# Mutating a nanobody against an AMED_5909 family protein

The starting design is a 113-residue nanobody that sits against helices and neighboring loops of an AMED_5909 family protein from Pseudonocardiaceae. All structures and outcomes here are computed, and none comes from a binding experiment.

Target sequence: MDERRPAAVWQDVQACQTLMQVHEALARLRPPKGADAARWVTYRRRSAAAYEQIADIDRGHHHEALYWAQRERTQANEIARHGVPKPGGSGAGQS

Starting nanobody, numbered sequentially along the chain: DVQLVESGGGLVQPGGSLRLSCAASESISGIDMMAWYRQGPGEQRELVAVIADDGITHYADSVKGRFTISRDNAKNMVYLLMSNLRPEDTAVYYCNRDFGGPWGQGTQVTVSS

The two are predicted to dock like this:
């Protein structure tokens, strides 16, 4: 498992059995820096769906997974309304 | 091209504590997720702890309650406080971000009596 893997696909996320596996799989699917808002919104919303799914599979982490799902939905909605935040920019105080 | 340098490892007896540090060459305040991984002898690298930019964390079950991840965006540092260490925690520990760059050399933690 190294940085030189073939491009990850969303099917890899569907195969996960634990919340930690979902974290790792989604990290590999992150859009590159500079990706546009539409690409980031799609990523965040699909990530939220993945966390919701794992909440019912990895039942010992049910509530934690739902917290992560809500985080992704909130970030997707923020990007859809205001565009992609710049590093260290505004938005750090919202929650 | 953020460079990450891990430090703070060493030899410690079971039940002991260590704090690992990860120094970043550039600002981490825009990085969504920082993580610690470890790789034991002959094993695959495994995710140990994750911290998001809003402070939410998650831990592997094997370390939950014993390890604490934290980040200091002002100092460009990520930390892993390890307590009640066990021999199975012996590994090279790596800090990483968003899978965006190459792995550093890591820092060796050896738990042995």
């Amino acid at each position: 498992m190294d940085e030189r893997r073939p491009a990850a696909v969303w099917q890899d996320v569907q195969a996960c059995q634990t919340l930690m596996q979902v974290h790792e799989a989604l990290a590999r699917l992150r859009p590159p820096k500079g990706a546009d808002a539409a690409r980031w919104v799609t990523y965040r919303r699909r990530s939220a769906a993945a966390y919701e799914q794992i909440a019912d599979i990895d039942r010992g982490h049910h509530h934690e997974a739902l917290y992560w799902a809500q985080r992704e939905r909130t970030q997707a909605n923020e990007i859809a309304r205001h565009g992609v935040p710049k590093p260290g920019g505004s938005g750090a105080g919202q929650s | 091209d953020v460079q990450l340098v891990e430090s703070g490892g060493g030899l410690v007896q079971p039940g002991g504590s260590l704090r690992l540090s990860c120094a970043a060459s550039e600002s981490i305040s825009g990085i969504d997720m920082m993580a610690w991984y470890r790789q034991g002898p002959g094993e695959q690298r495994e995710l140990v702890a994750v911290i998001a930019d809003d402070g939410i964390t998650h831990y592997a079950d094997s370390v939950k309650g014993r390890f604490t991840i934290s980040r200091d965006n002002a100092k460009n540092m990520v930390y892993l406080l390890m307590s009640n260490l066990r021999p199975e925690d012996t590994a090279v520990y790596y800090c990483n971000r968003d899978f965006g760059g190459p792995w550093g050399q890591g820092t060796q933690v050896t738990v042995s009596s």

The binder's Asp32 (CDR1), Asp53 and Asp54 (CDR2) and Asp98 (CDR3) form salt bridges within a target patch made of Arg30, Arg44 and Arg71. Its Met33, Ala52, Ile56 and His58 gather around target Trp68. From the framework, Leu47 rests on target Met20 and Lys64 pairs with target Glu64.

Each step mutates the working design, the best so far, and is compared with it.

## Step 1: Lys98 and Asn99

CDR3 takes lysine in place of Asp98, which pairs with target Arg30, and asparagine in place of Phe99, which lies against target Ala27. Predicted affinity falls sharply, and no reliable pose emerges. A positive charge near arginine and the loss of a nonpolar contact could each be responsible.

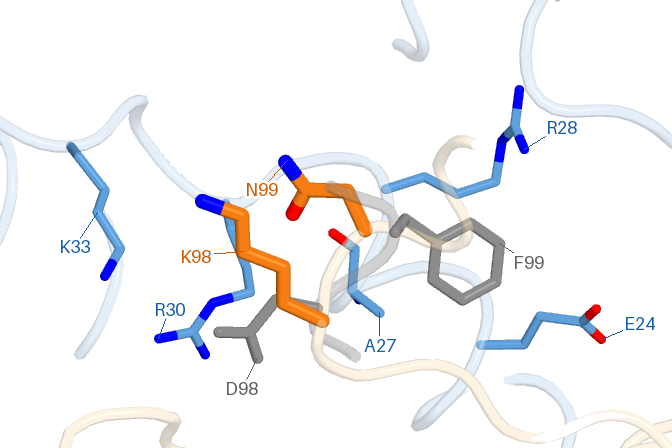
Lys98 and Asn99 overlaid on the earlier pose near target Ala27 and Arg30, with old side chains gray, new ones orange and target residues blue. Only one of the repeated predictions is pictured each time, with dashes for its possible hydrogen bonds; only those that persist from model to model count as bonds in the text.

## Step 2: Ser30 and Gly32

CDR1 receives serine in place of Gly30, which grazes target Pro87, and glycine in place of Asp32, which bridges to target Arg30, Arg44 and Arg71. The variant ranks lower, with an uncertain placement. Losing the carboxylate is a plausible cause, though the serine may contribute.

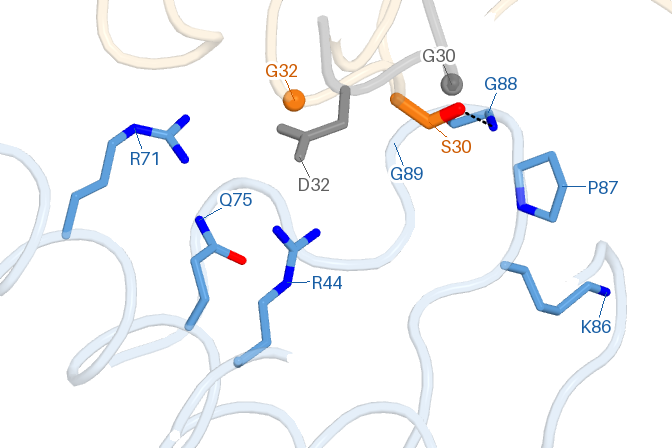
Ser30 and Gly32 with target Arg44, Arg71 and Pro87.

## Step 3: Thr54

The mutation is threonine in place of Asp54, the CDR2 residue that lies against target Arg71 and pairs with its charge. Computed binding goes down, and the complex cannot be modelled with confidence. In this setting, a neutral hydroxyl apparently cannot make up for the salt bridge.

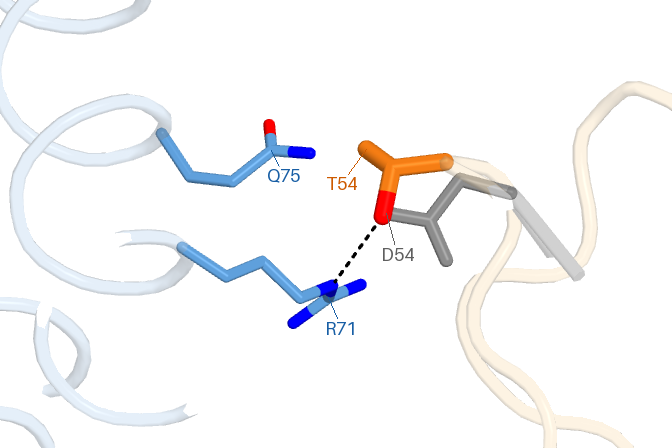
Thr54 with target Arg71 and Gln75.

## Step 4: Leu99

CDR3 gets leucine in place of Phe99, whose ring meets target Ala27. This comes out ahead in the prediction and becomes the working design.

Leu99 touches both Ala27 and His23 of the target, so a smaller, branched side chain may fit this helix better. Elsewhere, binder Asp32 and Asp54 gain hydrogen bonds to target Gln75 and Tyr67, respectively, while binder His58 leaves His23.

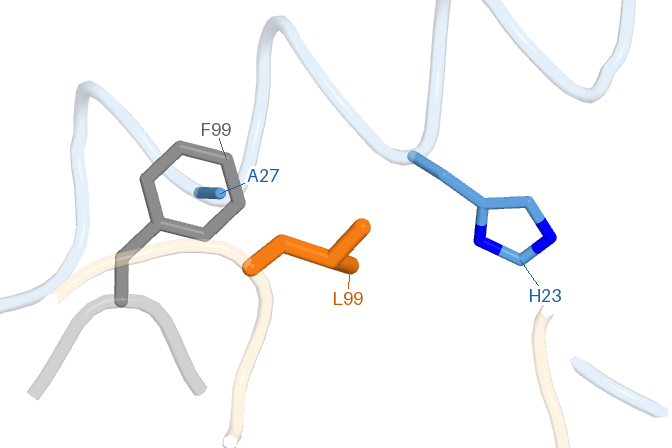
Leu99 by target His23 and Ala27, with the old binder overlaid on the new pose.

## Step 5: Phe56

Next is phenylalanine in place of Ile56, a CDR2 residue nestled against target Tyr67 and Trp68. Predicted affinity falls steeply, and the pose becomes unreliable. The larger ring may lack room among its present neighbors.

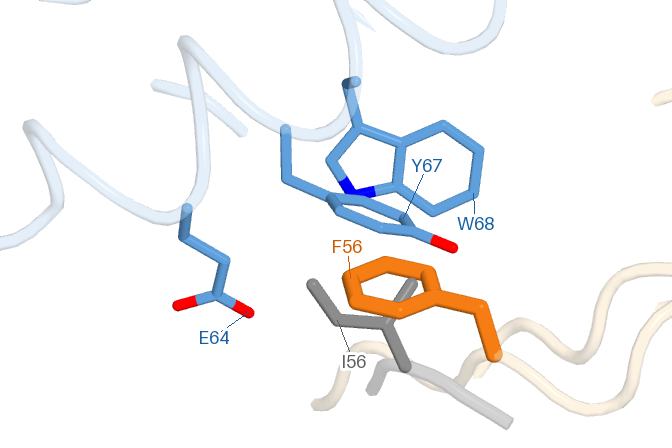
Phe56 with target Glu64, Tyr67 and Trp68.

## Step 6: Tyr54 and Phe99

This variant has tyrosine in place of Asp54, which engages target Tyr67 and Arg71, and phenylalanine in place of Leu99, which contacts target His23 and Ala27. It ranks much lower and finds no convincing pose. It undoes the leucine gain and trades a salt bridge for bulk, so both mutations may cost something.

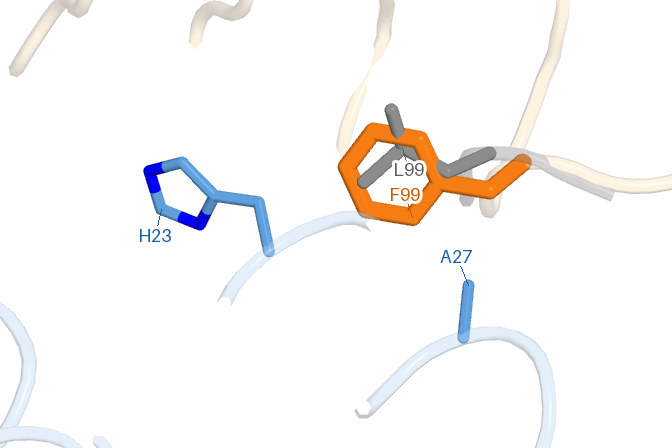
Phe99 with target His23 and Ala27.

## Step 7: Glu32 and Asp58

One mutation is glutamate in place of Asp32, now linked to target Arg30, Arg44 and Gln75. The other is aspartate in place of His58, in CDR2, which touches target Leu19, Met20 and His61. Computed binding goes up, and both are carried forward.

Glu32 reaches target Arg71 as well as Arg30 and Arg44, though it approaches the like-charged Glu72. Binder Asp58 stays on Leu19 and hydrogen-bonds to His23, despite nearby target Glu64. Binder Tyr59 and Lys64 also gain polar contacts with the target's Gly60–Glu64 stretch. Longer reach at 32 and the new bond at 58 could both help, and their shares cannot be separated.

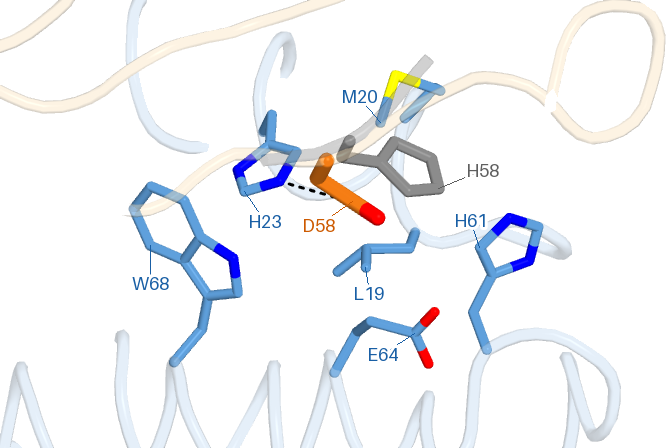
Binder Asp58 among target Leu19, Met20, His23, His61, Glu64 and Trp68.

## Step 8: Gly32 and Tyr58

Here the binder has glycine in place of Glu32, the partner of the target's arginine patch, and tyrosine in place of Asp58, which contacts target Leu19 and His23. The pair comes out far behind in the prediction, without a dependable pose. Lost salt bridges, crowding at 58 or both could explain it.

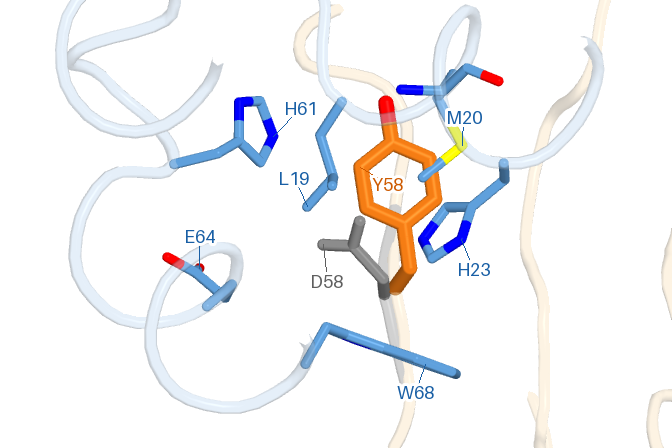
Tyr58 overlaid on the earlier pose near target Leu19, His23 and Trp68.

## Step 9: Tyr53 and Glu54

CDR2 takes tyrosine in place of Asp53 and glutamate in place of Asp54, changing neighbors that both pair with target Arg71. The variant ranks far lower.

Glu54 keeps its salt bridge, but Tyr53 only brushes target Arg71 and Gln75, and binder Ile56 slips off target Tyr67. The missing charge at 53 is a likely cause, although the longer glutamate may also disturb the loop.

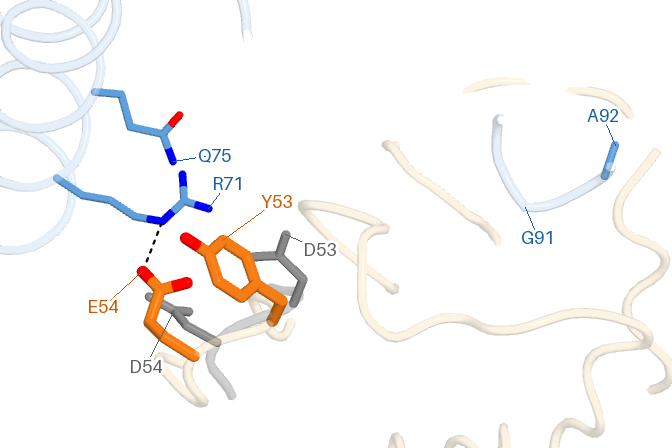
Tyr53 and Glu54 with target Arg71 and Gln75.

## Step 10: Ser32

The single mutation is serine in place of Glu32, which bridges to target Arg30, Arg44 and Arg71. Predicted affinity falls. Ser32 offers only a hydrogen bond to Arg30, suggesting that this patch needs a negative charge more than polarity alone.

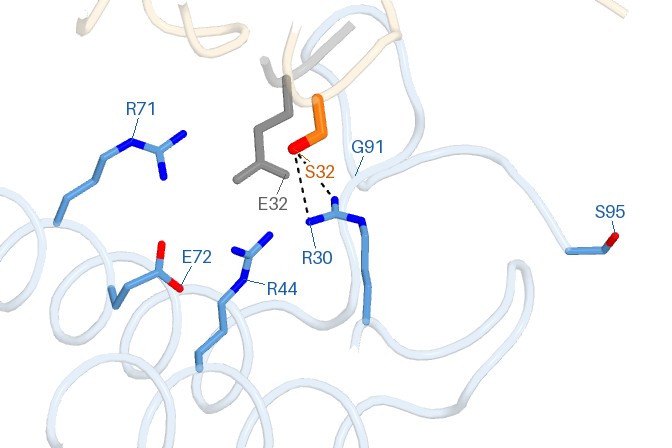
Ser32 with target Arg30, Arg44, Arg71 and Glu72.

## Step 11: Thr50 and Phe99

This step combines threonine in place of Val50, a CDR2 residue just within reach of target His23, with phenylalanine in place of Leu99, which sits on target His23 and Ala27. Computed binding goes down a long way, and the placement is doubtful. That fits the earlier preference for leucine, but the threonine's own effect is unknown.

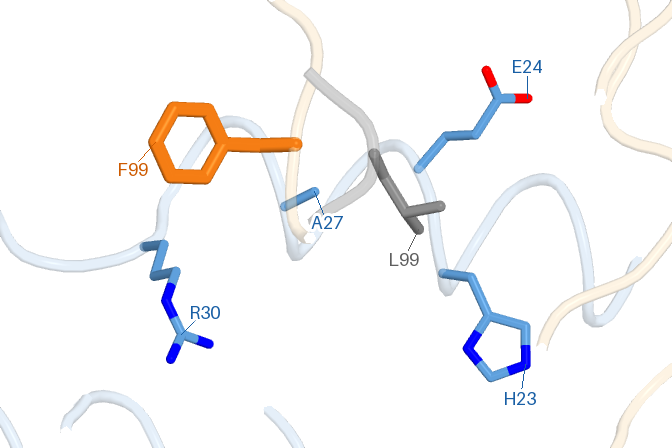
Phe99 overlaid on the earlier pose near target His23, Glu24 and Ala27.

## Step 12: Tyr98

CDR3 receives tyrosine in place of Asp98, which by now only skims target Ala27. The design ranks much lower, with no trustworthy pose. So faint a contact does not explain the loss; the aspartate may support the loop's shape or the overall charge match.

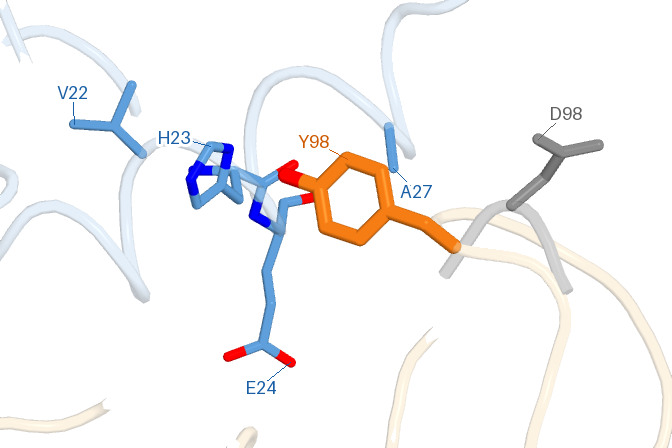
Tyr98 overlaid on the earlier pose near target His23, Glu24 and Ala27.

## Step 13: Asp50 and Asn57

CDR2 gets aspartate in place of Val50, at the fringe of target His23, and asparagine in place of Thr57, which has no lasting target contact. In the prediction, this comes out far behind.

The nanobody adopts a different pose, with Asp50 meeting target Thr42 and Arg46, and Asn57 grazing target Ala38 and Thr42. A charge at 50 may be poorly tolerated in the original interface, though the asparagine could share the blame.

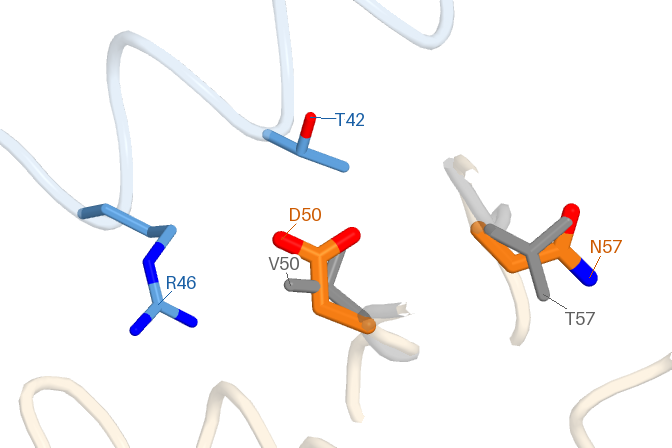
Asp50 and Asn57 with target Thr42 and Arg46, the old binder overlaid on the new pose.

## Step 14: Ser30 and Tyr58

The binder carries serine in place of Gly30, now clear of the target, and tyrosine in place of Asp58, which touches target Leu19 and hydrogen-bonds to His23. Predicted affinity falls sharply, leaving the pose unresolved. Tyr58 has appeared in both this and an earlier large loss, which hints at crowding, but it is not tested alone.

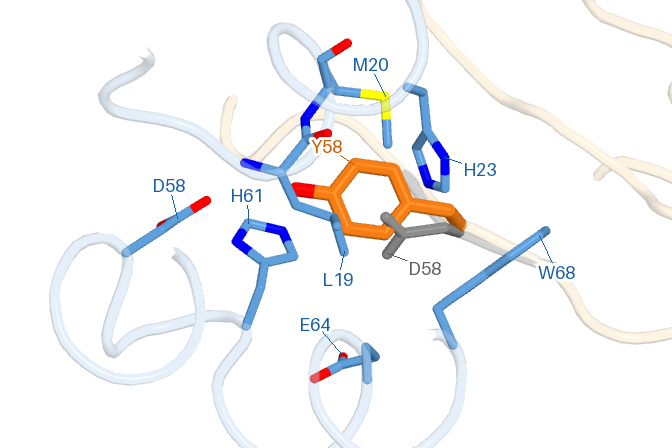
Tyr58 overlaid on the earlier pose near target Leu19, His23, His61 and Trp68.

## Step 15: Ala30

CDR1 takes alanine in place of Gly30, which makes no persistent contact with the target. The variant ranks lower.

Ala30 also stays clear, yet the interface shifts. Some new packing appears, but binder Ile56 leaves target Trp68, and binder Asp58 and Tyr59 lose their hydrogen bonds to target His23 and His61. Glycine may permit a loop shape that seats the rest of the binder.

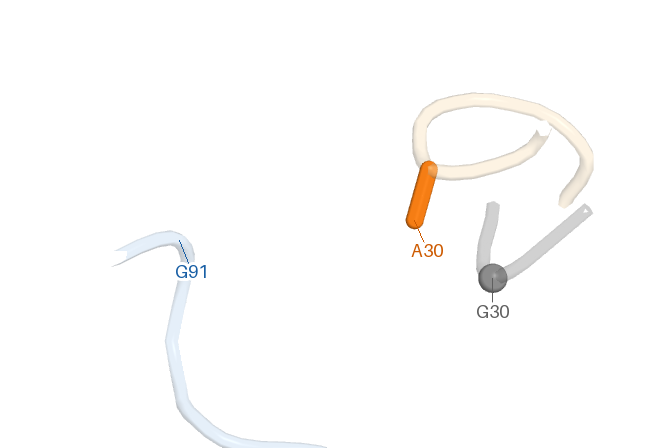
Ala30 with target Gly91.

## Step 16: Thr54 and Phe56

CDR2 receives threonine in place of Asp54, paired with target Arg71, and phenylalanine in place of Ile56, set against target Tyr67 and Trp68. Computed binding goes up, and both mutations are kept.

Thr54 hydrogen-bonds to Tyr67, while Phe56 spreads across target Glu64, Tyr67 and Trp68. Binder Met33 and Val50 close onto target His23. Each mutation lost ground alone in an earlier design, so they may accommodate each other, or depend on the Glu32 and Asp58 acquired since.

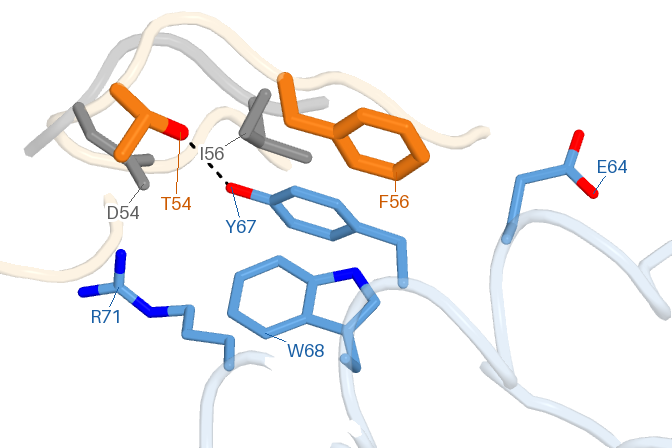
Thr54 and Phe56 with target Glu64, Tyr67, Trp68 and Arg71.

## The resulting design

The best design overall carries Glu32, Thr54, Phe56, Asp58 and Leu99. It ranks far higher than the start, and its interface is predicted with confidence.

Final sequence: DVQLVESGGGLVQPGGSLRLSCAASESISGIEMMAWYRQGPGEQRELVAVIADTGFTDYADSVKGRFTISRDNAKNMVYLLMSNLRPEDTAVYYCNRDLGGPWGQGTQVTVSS

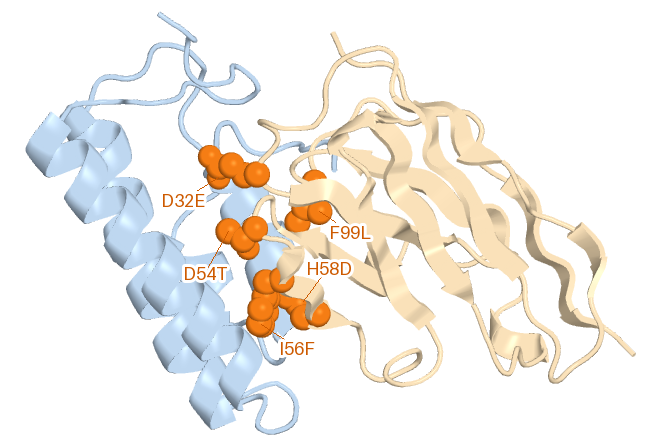
The final complex, with the target pale blue, the binder pale orange and side chains that differ from the start as orange spheres.

## What this target wants

The predictions favor acidic side chains facing the target's arginines: binder Glu32 for Arg30 and Arg44, and Asp53 for Arg71. They favor nonpolar packing along the target's Met20–Ala27 helix from binder Met33, Leu47, Val50 and Leu99, with leucine preferred to phenylalanine at 99. Binder Asp58 supplies compact hydrogen bonding to target His23 and Trp68, while the binder's Tyr59 backbone and Lys64 hold the target's Gly60–Glu64 stretch.

Around target Tyr67 and Trp68, a small hydroxyl at binder position 54 and an aromatic ring at 56 are favored, but only as a pair in the later design. The predictions argue against removing the charge at binder position 32 or replacing Gly30 or Asp98, even though the latter two end up with little target contact. Tyrosine at 53, 54 or 58 and polar residues at 50 also look unfavorable, with less certainty, since each came alongside another mutation.